# Mutating a helical minibinder against a Xanthomonadales DUF3757 protein

A lone tryptophan lay among the residues of the binding site, on a strand of the target, a DUF3757 domain-containing protein from Xanthomonadales. The site also took in a loop rich in glutamate and aspartate. Facing it was a 64-residue minibinder with two helices.

Target sequence: MRLALPLLVVSFPAASSTHLLAPLKDQDAIYGCSWSASSPEIGPGVVLLAEADDSRTLMNIGGSDVELALVDEQGSLARVGDILERTFKAEGIVVKARYRVTWTCPEEDESCEVTRFDVSFDVTSGGRRQTAKATGDFGC

Starting binder sequence: NRLKRLLEMLRRMYRKLMRFVRRVIRKNGGMTREDREKFRQRLRKYRKMLMAFLRALRRQRRQQ

The predicted pose of the binder on its target:
């Protein structure tokens, strides 16, 4: 005869975590033509780095630098005001990023190869979710 | 999409690179050592972006 113990189910609301995102541990992981972003609300330093060819995208999620795959992209990043929406995934992780171009190089500036943006992140990992705002650039 | 973004960046970089060369030659009749170093730095950036484009293009073709 086996005793059935009553399961005490403690229902907690799904945590809206402000601690999923942190600055990258490896701030120098990518040093070529790249995407980078930083966010004072997340912490000091770079919070996203990606190769220009999207072969690597790195974010610190849950205390570790995680490699994310770009799985979807809609929009453009050519002119001030353009909206680009990107979706990244890793196991158990979804990152949605919405970029808005804030500045591009003047045509006459021969040394300037940068597009600047605001970006909002919506990160889901293991039943936790965080949104955060950042600023960054794409270029060399 | 990302191939179009990379290509547009390459066109702008090339246009700016050529504008730099024309301006320096018109001003001085040739490039100084400092001008050549600036040109080499910008050419290296152009080559890096070109390689990124080619890698992205090769990856896309394999997925088709």

Every structure and binding outcome described here was predicted by computer, and none was measured. A script chose the mutations, and each mutant was built from and compared with the best design so far, called the incumbent.

At the start, binder R5 on helix 1 rested against that tryptophan, target W35. Farther along, binder R15, K16, R19, F20 and R23 met the acidic loop around target E107 and E110. Helix 2 reached target C33, D53, S111 and C140.

## M13Y and R15A

The binder with M13Y and R15A was expected to bind the target far less avidly than the incumbent. On helix 1, M13 had leaned on target E113, and the larger tyrosine touched target S111 as well. R15 had formed a salt bridge with target E107, whereas alanine made no lasting contact.

Binder K45 and M49 picked up contacts, but binder K16 lost its hydrogen bond to the backbone of target P106 and its packing against D109. A looser hold on the acidic loop may have outweighed the gains, though either mutation could have been responsible.

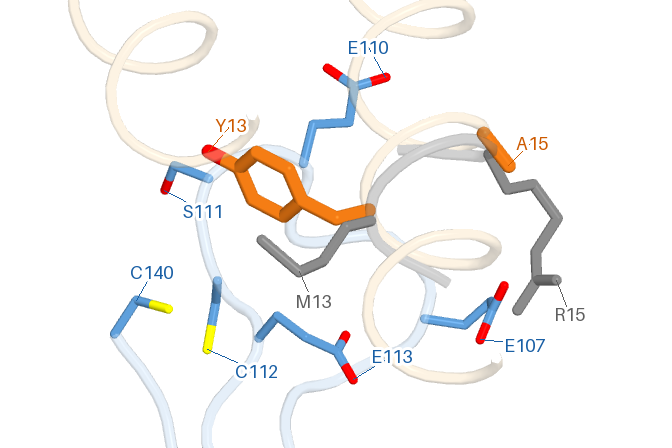
M13Y and R15A are shown with target E107, E110, S111, C112, E113 and C140, with old side chains in gray, new ones in orange and target residues in blue. These views use one predicted model apiece and draw its polar contacts as dashes; a bond that most other predictions lack is treated as absent in the text.

## L6M, K16R and R59M

Together, L6M, K16R and R59M greatly weakened predicted binding. Binder L6 had touched target A52, and binder R59 had hydrogen-bonded to the backbone of target D53. Binder K16 had bonded to the backbone of target P106, D109 and C112.

The mutant could not be placed reliably on the target, so its contacts were unknown. Lysine's compact ammonium group can sit among converging carbonyl oxygens, and arginine's broad, flat tip may have fitted there poorly, but K16R was not tested alone.

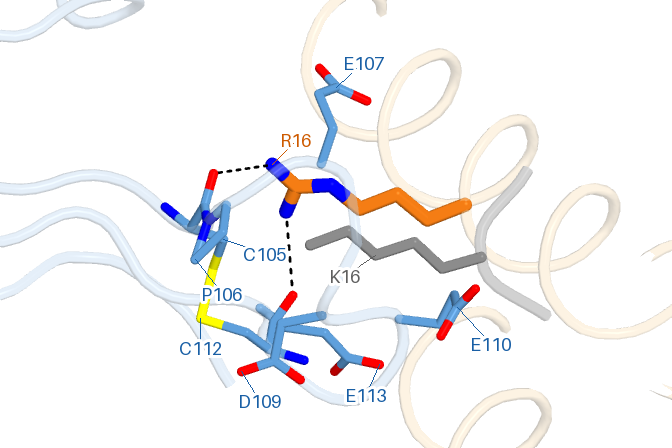
K16R is shown with target C105, P106, E107, D109, E110, C112 and E113.

## R2T, E8D and F20H

Against the target, the form with R2T, E8D and F20H was predicted to perform far worse than the incumbent. Along helix 1, R2 had lain against target D54 and L70, E8 had grazed target A78, and F20 had rested on target E110. The mutations shortened the first two side chains and made the third more polar. No dependable binding geometry emerged to show which change mattered.

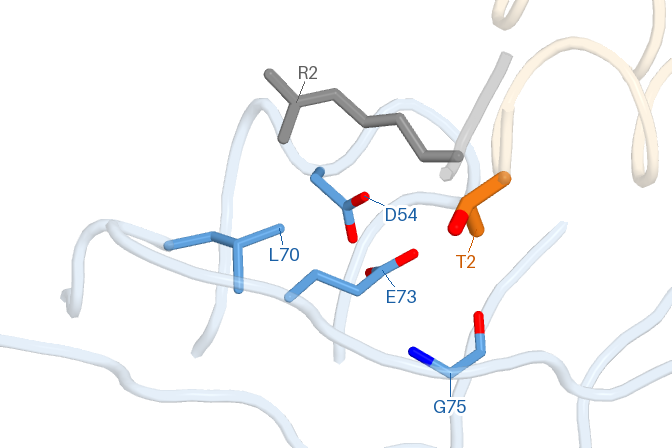
R2T is overlaid on the earlier design's pose, beside target D54, L70, E73 and G75.

## R2E and K48A

The binder with R2E and K48A was expected to bind less avidly than the incumbent. Glutamate at binder position 2 gave up arginine's packing against target D54 and L70 and put a negative charge near that same aspartate. On helix 2, position 48 only brushed target C33, whether as lysine or alanine. Repulsion from target D54 was therefore the likelier explanation, although the mutations were not separated.

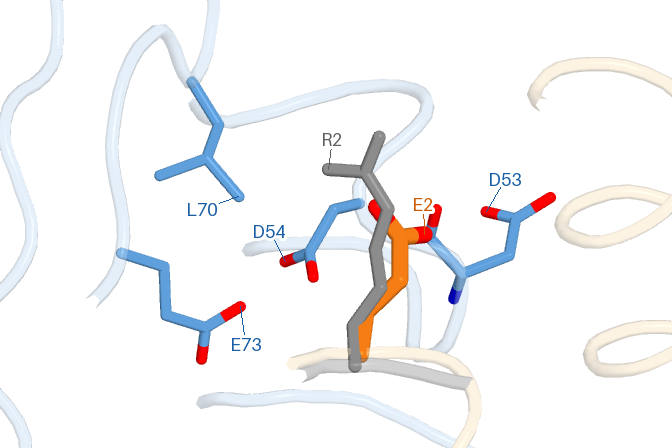
R2E is shown with target D53, D54, L70 and E73.

## R23I and M49W

R23I with M49W sharply weakened computed binding. Binder R23 had formed a salt bridge with target E110, which isoleucine cannot do. On helix 2, M49 had nestled against target C33 and C140, where a rigid indole may have needed more room than a flexible methionine. The modelled complex was too uncertain to confirm either idea.

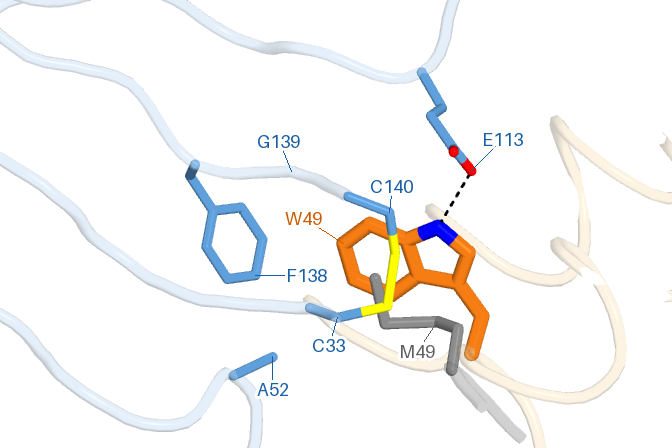
M49W is shown with target C33, A52, E113, F138, G139 and C140.

## R11E, R19E and F20H

The form with R11E, R19E and F20H performed far worse than the incumbent in the prediction. Binder position 11 had no stable target contact before or after. Binder R19 had hydrogen-bonded to the backbone of target E107 and lain against E110, but its replacement scarcely reached E110. Histidine at binder position 20 exchanged packing on target E110 for a hydrogen bond.

That bond did not rescue the mutant. Two charge reversals on helix 1 plausibly made it a poorer partner for the acidic loop.

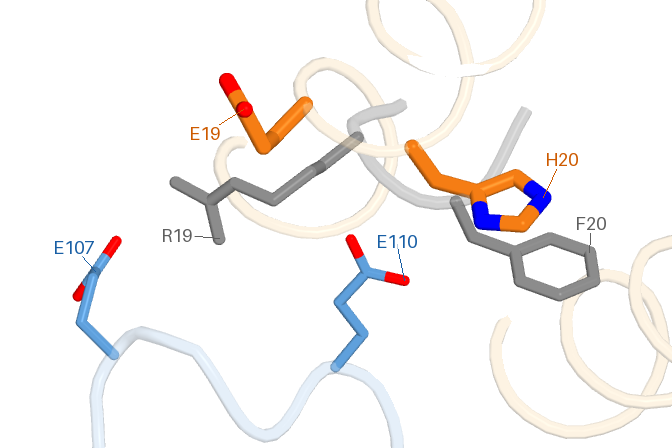
R19E and F20H are shown with target E107 and E110.

## L6F and K45R

With L6F and K45R, the binder was expected to bind much less avidly than the incumbent. L6 on helix 1 had contacted target A52, and K45 on helix 2 had contacted target C140. Both mutations kept the general chemistry while adding bulk, so crowding was a possible cause, but there was no trustworthy structure in which to check it.

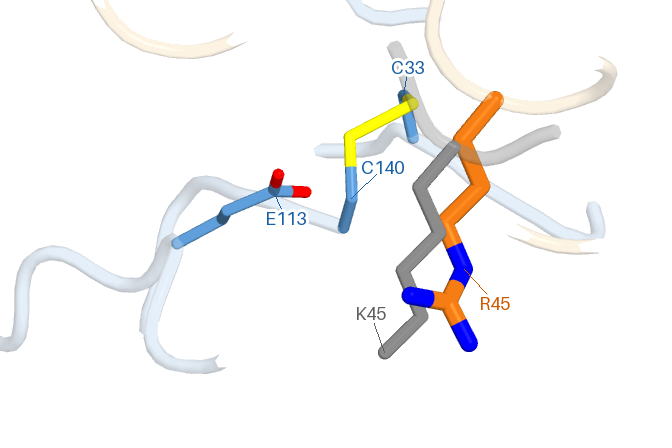
K45R is shown with target C33, E113 and C140.

## R2T, R5I and R58A

R2T, R5I and R58A together improved predicted binding. Binder R5 had lain against target W35, L77 and F138, forming salt bridges with target D54 and E73 but also sitting near the positive target R86. Isoleucine gave up the bridges, escaped the like charge and packed against target W35, L84 and F138. A branched hydrocarbon probably suited this nonpolar patch better.

Binder T2 hydrogen-bonded to target D54 and touched D53, while binder position 58 had no persistent contact in either form. Elsewhere, binder R12 gained a hydrogen bond to the backbone of target A78, and binder K16 stopped packing against target D109.

R2T had earlier appeared in a losing mutant, a reminder that a group's result does not belong to each member. All three mutations were carried forward in the new incumbent.

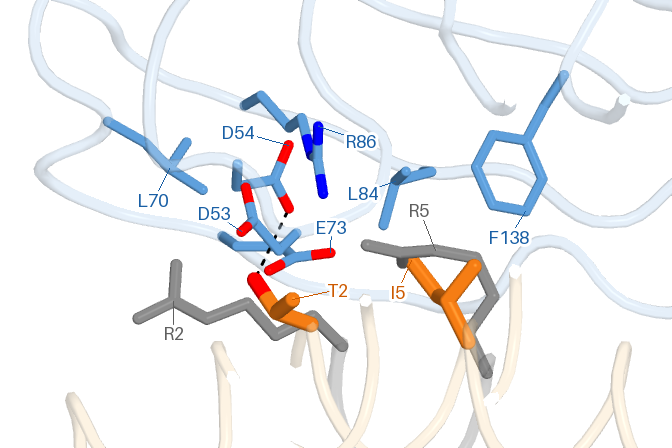
R5I and R2T are shown with target D53, D54, L70, E73, L84, R86 and F138.

## E8A, M49F and A52L

Against the target, the form with E8A, M49F and A52L was predicted to fare far worse than the incumbent. In that incumbent, binder E8 touched target A78, binder M49 lay against target C33, F138 and C140, and binder A52 faced the target's own A52. Enlarging two close-fitting side chains on helix 2 may have held it off the surface, though the mutant's placement was unresolved and E8A could also have contributed.

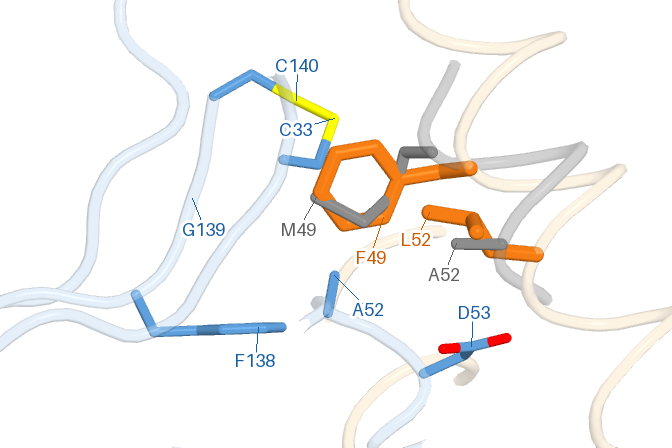
Binder mutations M49F and A52L are shown with target C33, A52, D53, F138, G139 and C140.

## N1E, F20H and R23E

The binder with N1E, F20H and R23E was expected to bind far less avidly than the incumbent. The backbone of binder N1 had hydrogen-bonded to target E73. Binder F20 had rested on target E110, and binder R23 had paired with its charge. No reliable complex was obtained, but both new glutamates replaced residues next to target glutamates, making repulsion a reasonable inference.

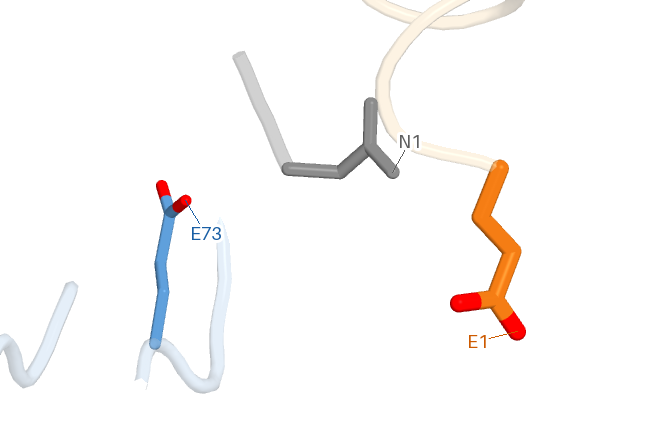
N1E is overlaid on the earlier design's pose, beside target E73.

## K38Q and K48E

K38Q with K48E improved computed binding. On helix 2, K38 had made no lasting contact, and glutamine just skimmed target S111. Glutamate at binder position 48 settled against target C33, which lysine had only brushed.

Binder I5 also gained packing against target L77, and binder R42 gained a hydrogen bond to the backbone of target E110, while binder F20 eased away from that glutamate. The benefit may thus have come from a small adjustment across the interface. Both mutations joined the incumbent.

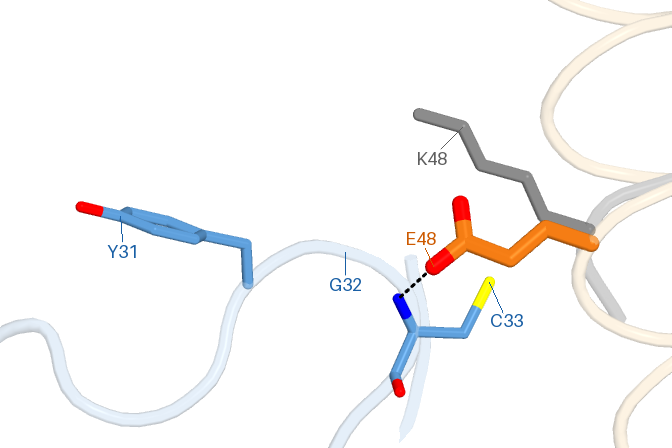
K48E is shown with target Y31, G32 and C33.

## K4E and R47N

The form with K4E and R47N was predicted to perform better than the incumbent. Neither position 4 on helix 1 nor position 47 on helix 2 held a stable target contact, before or after, so contacts did not explain the gain. Reducing repulsion within a very positively charged binder was one possibility. This mutant became the incumbent.

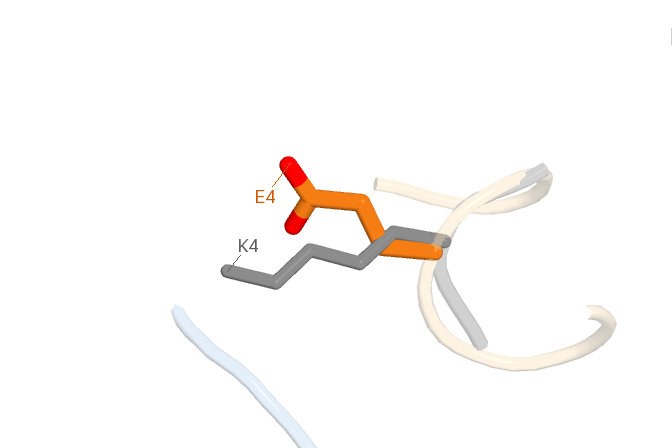
K4E is shown on the binder, with no target residue near enough to be drawn.

## M9F, F20H and F39Y

With M9F, F20H and F39Y, the binder was expected to bind much less avidly than the incumbent. Binder M9 had fitted against target E113, V114 and F138. Binder F20 by now hardly met target E110, and F39 on helix 2 had no regular target partner. A stiff ring at the closely packed position 9 was a natural suspect, but the mutant's contacts could not be established.

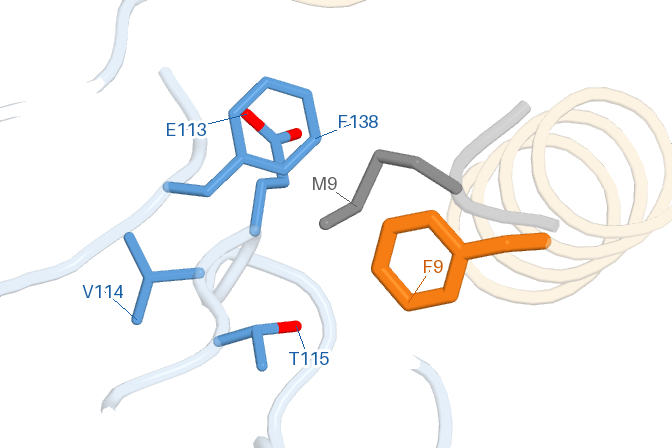
M9F is overlaid on the earlier design's pose, beside target E113, V114, T115 and F138.

## R12M and F20H

R12M with F20H greatly weakened predicted binding. Methionine's side chain could not replace the hydrogen bond from binder R12 to the backbone of target A78, while binder F20 had only a glancing contact with target E110 to lose. No convincing bound arrangement was found. Every mutant containing F20H had fared badly, so the lost arginine could not be assigned the whole blame.

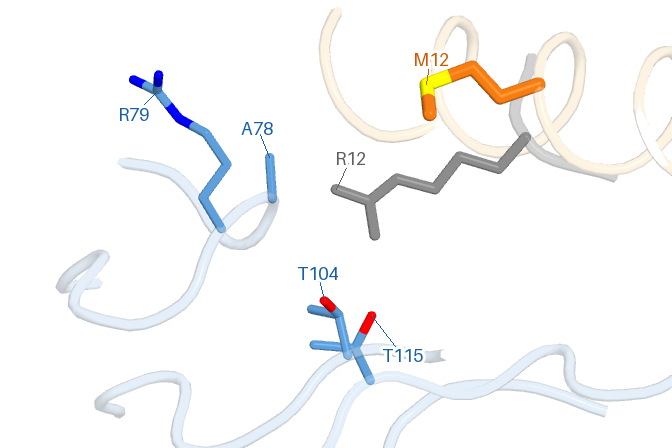
R12M is overlaid on the earlier design's pose, beside target A78, R79, T104 and T115.

## M9F and R61L

Against the target, the form with M9F and R61L was predicted to perform far worse than the incumbent. R61, near the end of helix 2, had made no sustained contact, whereas binder M9 had lain against target E113, V114 and F138. The new contacts were again uncertain. A second loss with M9F in different company strengthened the inference that this spot preferred a slim, flexible side chain.

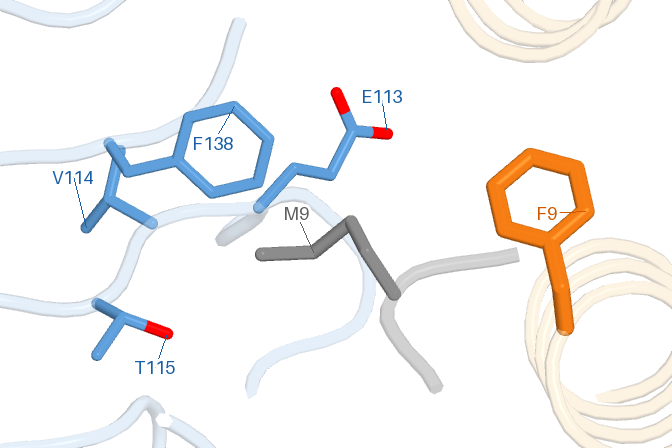
M9F is shown among target E113, V114, T115 and F138, using the earlier design's pose.

## I5Y, K16Y and R42H

The binder with I5Y, K16Y and R42H was expected to bind far less avidly than the incumbent. Binder I5 had occupied the patch around target W35, binder K16 had bonded to the acidic loop's backbone, and binder R42 had held target E110 through a salt bridge and a hydrogen bond. The mutant had no credible placement. Added bulk at the patch and lost positive charge at the loop could each have hurt.

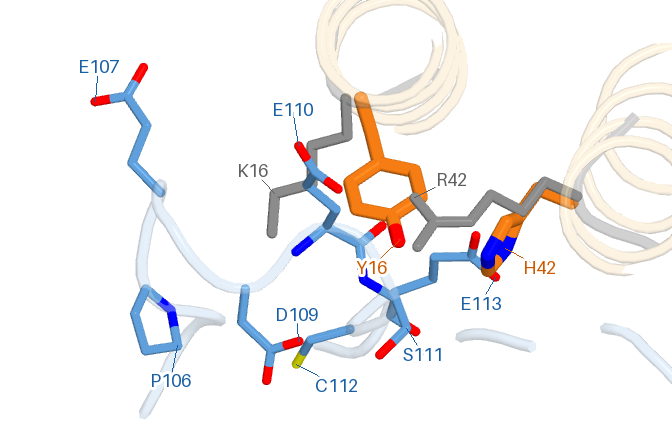
K16Y and R42H are overlaid on the earlier design's pose, beside target P106, E107, D109, E110, S111, C112 and E113.

## R2T, K4E, R5I, K38Q, R47N, K48E and R58A together

The best design overall carried these seven mutations. It was predicted to bind far better than the starting binder, and its interface was modelled with confidence.

Final binder sequence: NTLEILLEMLRRMYRKLMRFVRRVIRKNGGMTREDREQFRQRLRKYNEMLMAFLRALARQRRQQ

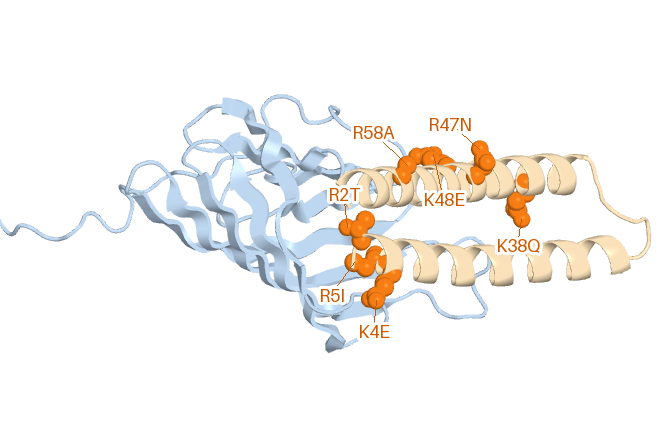
The whole final complex is shown with the target in pale blue, the binder in pale orange and the side chains that differ from the start as orange spheres.

## What the predictions favored

Because mutations always came in groups, preferences at single positions remained inferences. At the acidic loop, the predictions favored positive side chains on the binder: K16 for the loop's backbone, R15 and R19 for target E107, R23 and R42 for target E110, and K45 for target E113. Binder R12, R55 and R59 added polar contacts with target A78 and D53.

Around target W35, F138 and C33, they favored medium-sized nonpolar side chains, namely binder I5, M9 and M49, with binder L6 and the small A52 against target A52. Binder T2 offered a small, neutral hydrogen-bonding partner to target D54 and E73, and binder E48 reached the backbone of target C33.

The predictions argued against aromatic replacements at binder positions 5, 6, 9 and 49, against replacing K16 or introducing H20, and against glutamates facing the target's acidic residues. They allowed the binder to shed positive charge at the nonpolar patch and the margins of the interface, while keeping it along the acidic loop.